# Design review: a nanobody against the Clostridium botulinum DUF1653 domain-containing protein

Target, the DUF1653 domain-containing protein: MKREIVCPAIYRHFKHSKDGVLNNYLYATMFISKPISEYENILNDLFNTIGVNIIAVRLTEDECNITLFEKEEQYYHNPKDSDEALIIYKALYDCSKFPYARPLNMFASEVDKEKYPEVQQKYRFEMVKY

Starting nanobody, numbered sequentially along the chain: QVQLQESGGGLVQPGGSLRLSCAASGFHMRGFRSYWVRQAPEKGLEWVSTIWPIAAGRYYKDSVKGRFTVSRDNAKNTLYLQMNSLKPEDAAQYYCAAELNNWVEYFFYRGQGTQVTVSS

All structures and binding outcomes here come from prediction, and none has been measured.

## Candidate 1

Relative to the starting design, a binder with tyrosine 35 to tryptophan, tyrosine 59 to leucine, glutamate 99 to tryptophan and tyrosine 106 to tryptophan is predicted to bind worse. Originally, Tyr35 rests on target Leu43 and Phe47, Tyr59 on target Tyr39 and Lys80, and Tyr106 on target Ile54, while Glu99 hydrogen-bonds to target Thr67. Three new tryptophans may crowd this surface, but the candidate cannot be placed reliably. The starting design remains the current lead.

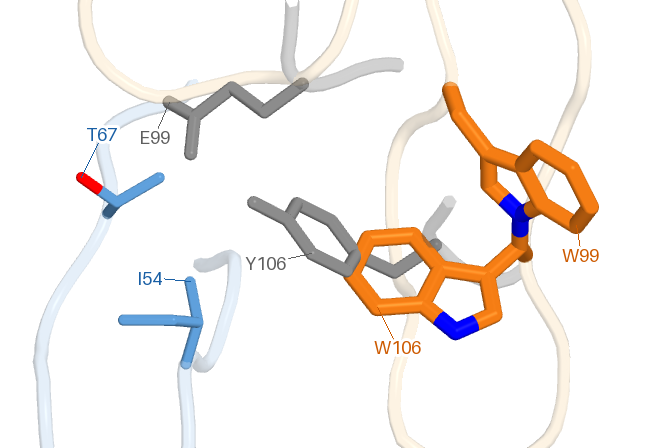
Tyrosine 106 to tryptophan and glutamate 99 to tryptophan beside target Ile54 and Thr67, with old side chains gray, new ones orange and target residues blue. These views use one predicted model apiece and draw its polar contacts as dashes; the text follows the consensus of the predictions, so the two can differ.

## Candidate 2

Modeling suggests that, upon mutating glutamate 99 to leucine, the binder loses affinity. Leucine cannot make this CDR3 position's hydrogen bond to target Thr67, which may matter in the starting background. No dependable complex emerges to check that, and the mutation is dropped.

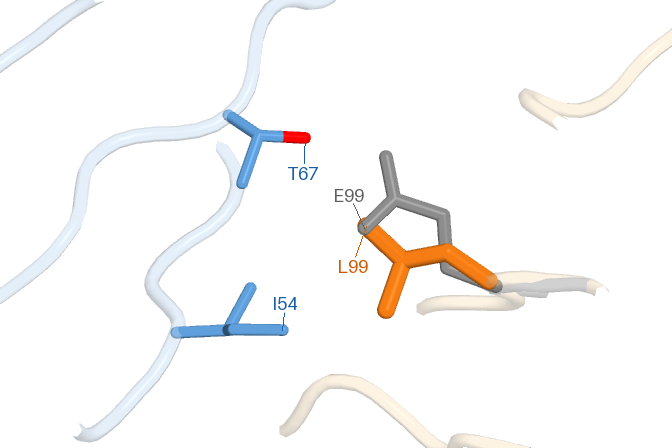
Glutamate 99 to leucine, overlaid on the earlier pose, near target Ile54 and Thr67.

## Candidate 3

The variant with tryptophan 52 to histidine, asparagine 101 to methionine and phenylalanine 108 to methionine is predicted to engage the target less strongly than the current lead. Trp52 lies against target Asn78 and hydrogen-bonds to Asp81, Asn101 grazes target Asn65 and Phe98, and Phe108 covers target Phe47 and Ile54. Replacing two large aromatics may cost packing, though the new arrangement is uncertain. None is kept.

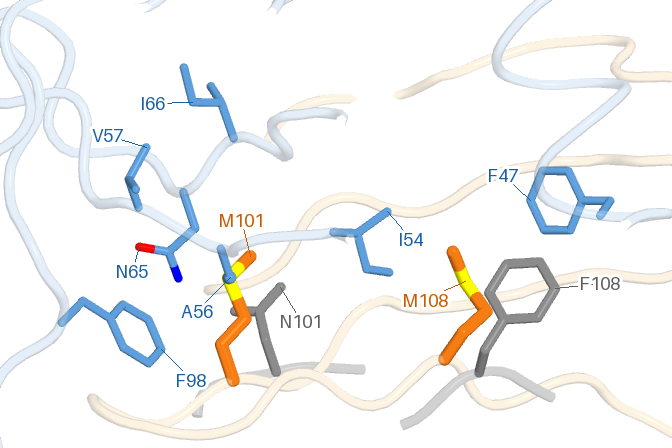
Asparagine 101 to methionine and phenylalanine 108 to methionine near target Phe47, Ile54, Asn65 and Phe98.

## Candidate 4

Introducing arginine 33 to aspartate, isoleucine 54 to arginine, glycine 57 to tyrosine and tyrosine 106 to leucine is expected to raise binding. In CDR1, position 33 trades a hydrogen bond to target Thr67 for a salt bridge with target Lys80, which the new Tyr57 also touches. Leu106 extends the old contact with target Ile54 to Ile55 and Thr67. Binder position 54 has no stable partner before or after. Charge pairing and broader packing plausibly outweigh two lost contacts, Trp47 with target Phe47 and Trp52 with target Asn78. All four mutations carry forward.

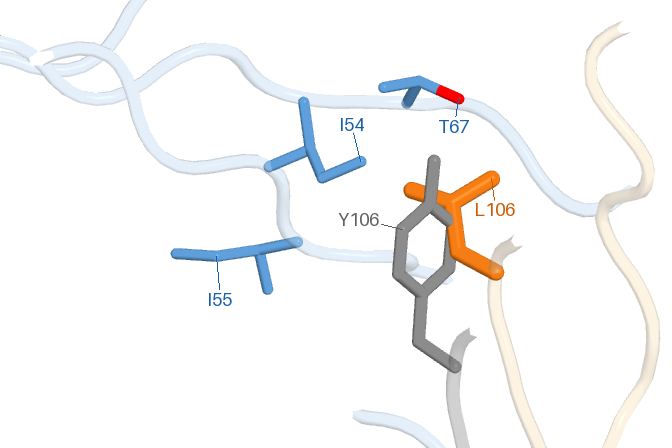
Tyrosine 106 to leucine beside target Ile54, Ile55 and Thr67.

## Candidate 5

With aspartate 33 to glutamate, tyrosine 35 to asparagine and tyrosine 59 to isoleucine, predicted binding is greatly diminished. In the current lead, Asp33 pairs with target Lys80, Tyr35 covers target Leu43 and Phe47, and Tyr59 meets target Tyr39 and hydrogen-bonds to Asn78. Losing both rings may strip away important packing, but there is no trustworthy structure to confirm it.

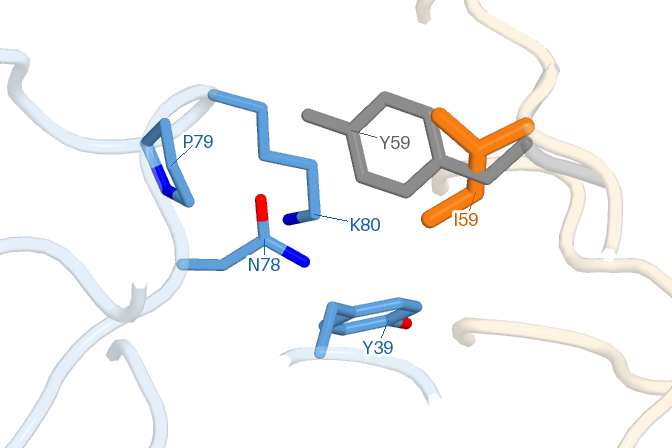
Tyrosine 59 to isoleucine, overlaid on the earlier pose, near target Tyr39, Asn78, Pro79 and Lys80.

## Candidate 6

Combining glutamate 99 to phenylalanine, asparagine 102 to leucine and tryptophan 103 to aspartate seems to leave predicted affinity about intact. Phe99 exchanges the hydrogen bond to target Thr67 for hydrophobic contact with Leu46, Phe47 and Ile54. Position 102 loses its backbone hydrogen bond to target Asn65, position 103 leaves target Arg58 and Phe98, and Phe108 leaves target Leu46 and Ile54. Gains and losses may cancel, and the current lead stands.

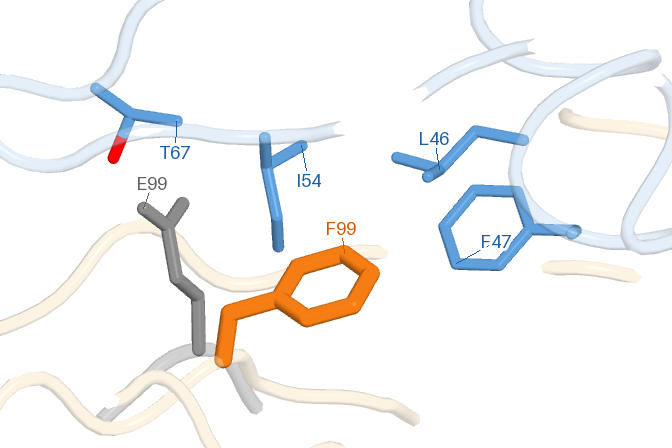
Glutamate 99 to phenylalanine among target Leu46, Phe47, Ile54 and Thr67.

## Candidate 7

Relative to the current lead, the tyrosine 35 to aspartate mutant is expected to bind far worse. Tyr35 shields Leu43 and Phe47 on a target helix, and a short, charged side chain is a poor partner for such nonpolar residues. That explanation is inferred, since the mutant's position is unresolved, but the loss belongs to this mutation alone.

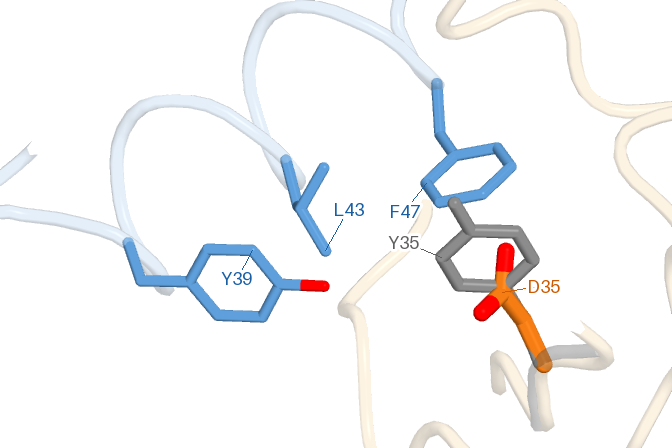
Tyrosine 35 to aspartate, overlaid on the earlier pose, near target Tyr39, Leu43 and Phe47.

## Candidate 8

Modeling suggests that, upon mutating glutamate 99 to leucine in the current lead, the binder gains affinity. Leu99 gives up the hydrogen bond to target Thr67 and settles against Ile54, a natural aliphatic partner. Trp47 regains target Phe47 and Trp52 reaches target Tyr39 and Asn78, although Asp33 loses its salt bridge. The same mutation loses in candidate 2, so its value appears to depend on the changes from candidate 4. Leu99 is kept.

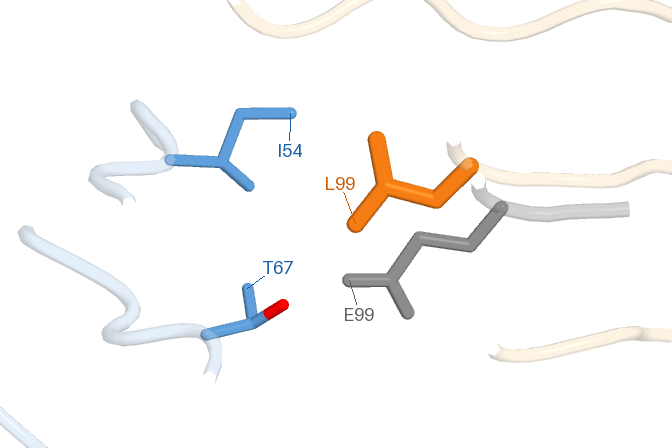
Glutamate 99 to leucine beside target Ile54 and Thr67.

## Candidate 9

The variant with tryptophan 52 to tyrosine, asparagine 101 to isoleucine and valine 104 to glycine is predicted to engage the target more strongly than the current lead. Where Trp52 only leans on target Tyr39, Asn78 and Lys80, Tyr52 hydrogen-bonds to the first two and still touches the third. Ile101 keeps the contact with target Phe98, which Gly104 now brushes. The hydrogen bonds may help, but the credit is shared, and all three mutations carry forward.

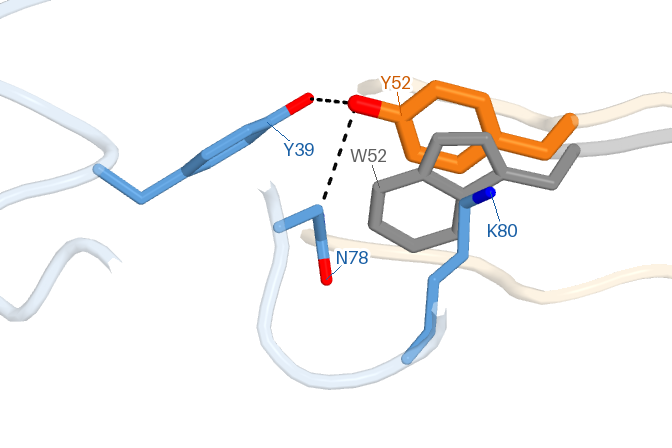
Tryptophan 52 to tyrosine among target Tyr39, Asn78 and Lys80.

## Candidate 10

Introducing tyrosine 52 to leucine, leucine 99 to alanine and tryptophan 103 to aspartate is expected to lower binding. Leu52 loses both hydrogen bonds and only skims the target loop around Lys80. Ala99 scarcely reaches target Ile54, whereas leucine contacts both it and Thr67, and Asp103 leaves target Lys97. New packing by binder Tyr59 and Ile101 apparently fails to compensate.

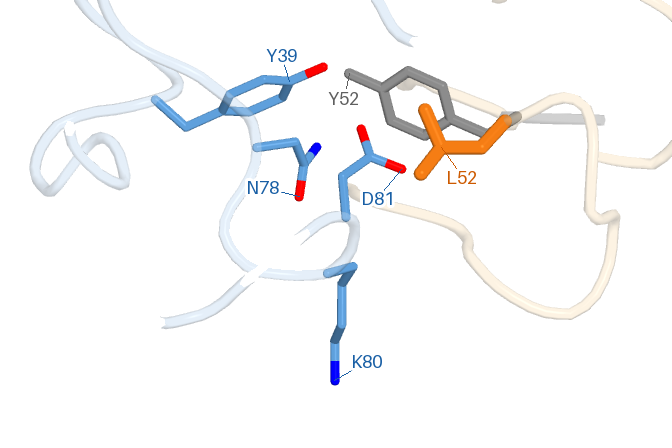
Tyrosine 52 to leucine near target Tyr39, Asn78, Lys80 and Asp81.

## Candidate 11

With aspartate 33 to asparagine, tyrosine 57 to leucine, alanine 97 to glycine and leucine 99 to tyrosine, computed binding is sharply diminished. In the current lead, Asp33 hydrogen-bonds to target Thr67, Tyr57 lies along target Lys80, Ala97 grazes target Phe47, and Leu99 meets target Ile54 and Thr67. No reliable binding mode is found, so the cause stays open.

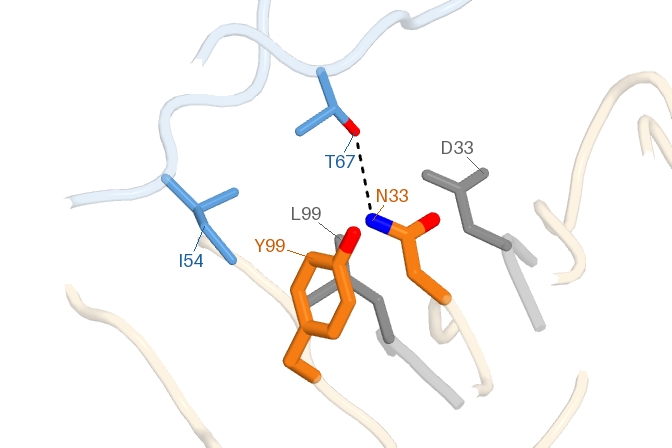
Leucine 99 to tyrosine and aspartate 33 to asparagine near target Ile54 and Thr67.

## Candidate 12

Combining tyrosine 52 to threonine, leucine 99 to proline, tryptophan 103 to glycine and phenylalanine 108 to tyrosine seems to leave modeled affinity roughly unchanged. Thr52 retains only target Lys80, Pro99 and Gly103 have no lasting partners, and Tyr108 holds target Ile54 but releases Leu46 and Phe47. Binder Phe32 newly reaches target Ala56, Asn65 and Ile66, which may offset these losses. The current lead stays.

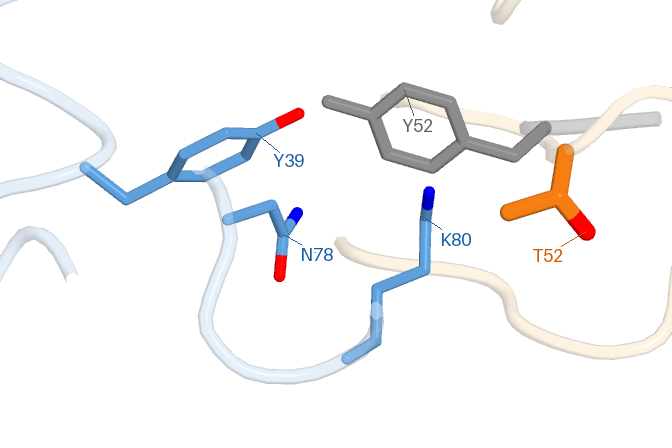
Tyrosine 52 to threonine near target Tyr39, Asn78 and Lys80.

## Candidate 13

Relative to the current lead, a binder with tyrosine 35 to isoleucine, tyrosine 57 to histidine and leucine 106 to phenylalanine is predicted to bind far worse. The replaced residues touch three parts of the target: the helix at Leu43 and Phe47, the loop at Lys80, and the strand at Ile54 and Ile55. Reshaping all three contacts may spoil the fit, although the resulting complex is too uncertain to interpret.

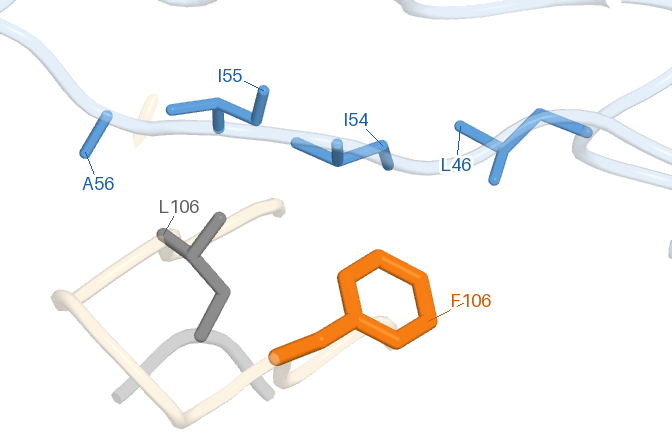
Leucine 106 to phenylalanine near target Leu46, Ile54, Ile55 and Ala56.

## Candidate 14

Modeling suggests that, upon mutating tyrosine 52 to leucine, arginine 58 to threonine and phenylalanine 108 to leucine, the binder gains affinity. Leu52 rests on target Asn78 without tyrosine's hydrogen bonds, and position 58 still has no steady contact. Leu108 keeps target Leu46 and Phe47, but both it and Leu99 release target Ile54. These changes do not explain the gain. The binder may sit better overall, since Phe32 picks up target Ala56 and Asn65, and Tyr59 gains packing against target Asn78. All three mutations carry forward.

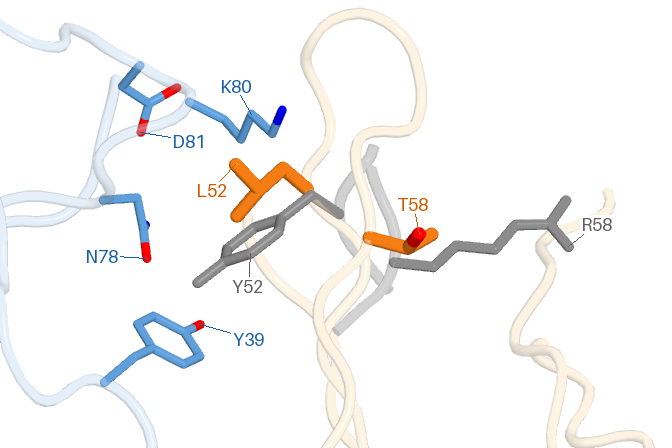
Tyrosine 52 to leucine and arginine 58 to threonine, with target Tyr39, Asn78, Lys80 and Asp81.

## Candidate 15

The variant with aspartate 33 to glutamate, isoleucine 101 to valine and leucine 106 to lysine is predicted to engage the target less strongly than the current lead. Glu33 shifts a hydrogen bond from target Asn78 to Thr67 and approaches the like-charged Asp81. Val101 moves from target Phe98 to Ile54 and Ala56. Lys106 touches only target Ile54, where leucine also covers Ile55, Ala56 and Thr67. Repulsion and thinner packing may both contribute.

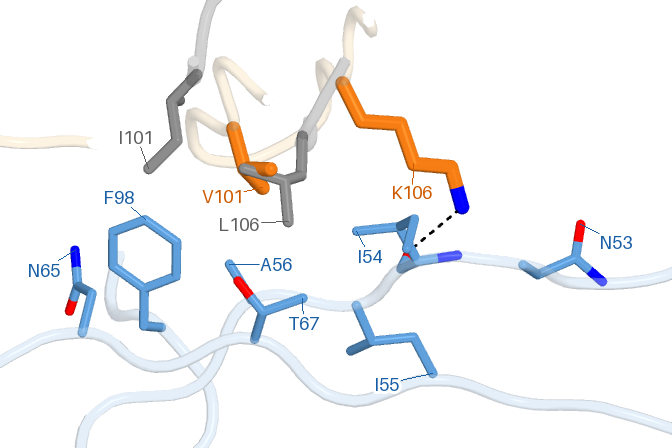
Leucine 106 to lysine and isoleucine 101 to valine near target Ile54, Ile55, Ala56, Thr67 and Phe98.

## Candidate 16

Introducing threonine 50 to arginine, arginine 54 to aspartate, tyrosine 57 to arginine and alanine 97 to arginine is expected to lower binding severely. In the current lead, Arg54 forms salt bridges with target Asp62 and Asp81, which an aspartate would likely repel. Thr50 and Ala97 sit against target Tyr39 and Phe47 respectively, perhaps leaving no room for arginine, and Arg57 would put positive charge beside target Lys80. Without a credible pose, these remain possibilities.

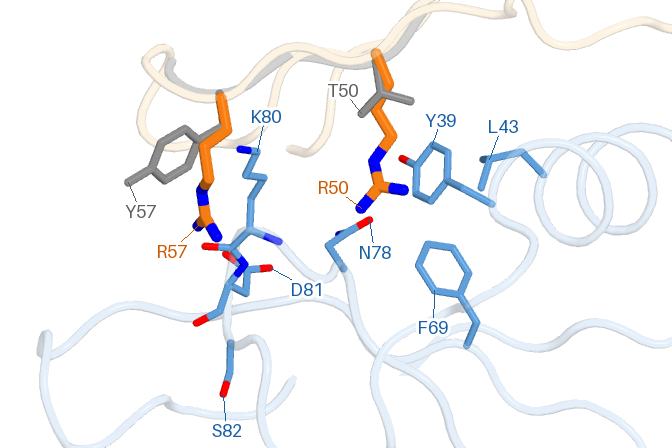
Threonine 50 to arginine and tyrosine 57 to arginine, overlaid on the earlier pose, near target Tyr39, Leu43, Asn78, Lys80 and Asp81.

## Candidate 17

With threonine 50 to glutamine, predicted binding is greatly diminished. Gln50 preserves the hydrogen bond to target Tyr39 but loses threonine's packing against it. Binder Trp47 also loses that tyrosine, and Phe32 leaves target Ala56 and Asn65. The hydrogen bond alone appears insufficient without threonine's compact, branched shape.

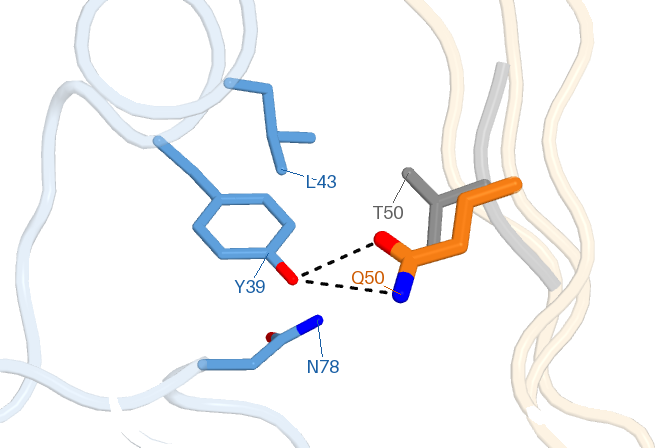
Threonine 50 to glutamine beside target Tyr39, Leu43 and Asn78.

## Candidate 18

Combining threonine 50 to serine, tyrosine 57 to valine and leucine 106 to phenylalanine seems to diminish predicted affinity drastically. Ser50, lacking threonine's methyl group, keeps the hydrogen bond to target Tyr39 without the packing. Val57 still touches target Lys80, but Phe106 retains only target Ile54, and binder Phe32 and Leu52 lose contacts too. A looser fit at several sites is the likely cause.

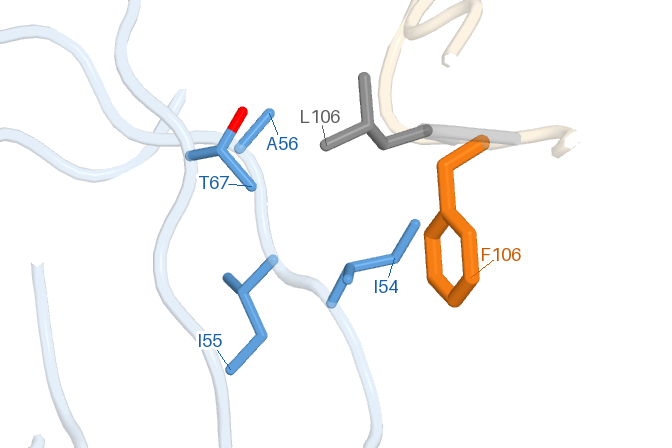
Leucine 106 to phenylalanine beside target Ile54, Ile55, Ala56 and Thr67.

## Final design

Candidate 14 is the best overall and builds on candidates 4, 8 and 9. Its interface is modeled confidently, and it is predicted to bind far better than the starting design.

Final sequence: QVQLQESGGGLVQPGGSLRLSCAASGFHMRGFDSYWVRQAPEKGLEWVSTILPRAAYTYYKDSVKGRFTVSRDNAKNTLYLQMNSLKPEDAAQYYCAALLINWGELFLYRGQGTQVTVSS

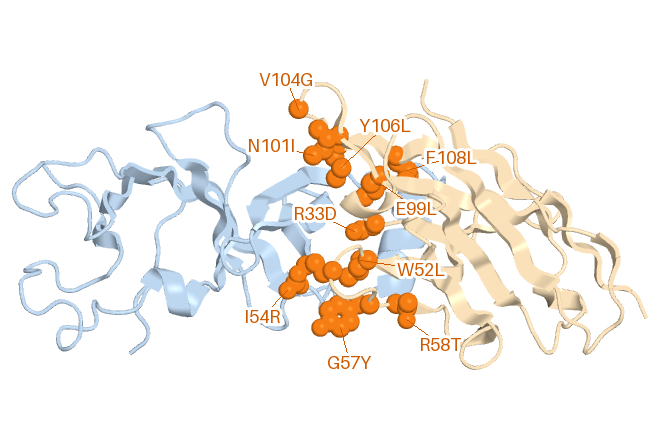
The final complex, with the target pale blue, the binder pale orange and side chains that differ from the start as orange spheres.

## What this target wants

The predictions favor nonpolar cover for target Leu43, Leu46 and Phe47, supplied by binder Tyr35, Ala97 and Leu108 with framework Val37, Leu45 and Trp47. Next to this patch, Thr50 both hydrogen-bonds to and presses against target Tyr39, and Lys61 pairs with target Glu40. Single mutations make the clearest case for keeping Tyr35 and Thr50.

Along the target strands around Ile54, Ala56 and Thr67, the favored binder residues are hydrophobic: Leu106, Phe32 and, in a suitable background, Leu99, with Ile101 on nearby target Phe98. The target loop from Asn78 to Asp81 takes a mixture of binder Tyr57 and Tyr59 for packing, Asp33 for hydrogen bonding and Arg54 for charge pairing, though none is tested alone. Binder positions 52 and 103 appear more tolerant.

The predictions argue against aspartate at binder position 35 and glutamine at 50. Less directly, from combined mutations, they disfavor other replacements at those positions, losing Tyr57, an aromatic or lysine at 106, and an acidic residue at 54 facing target Asp62 and Asp81.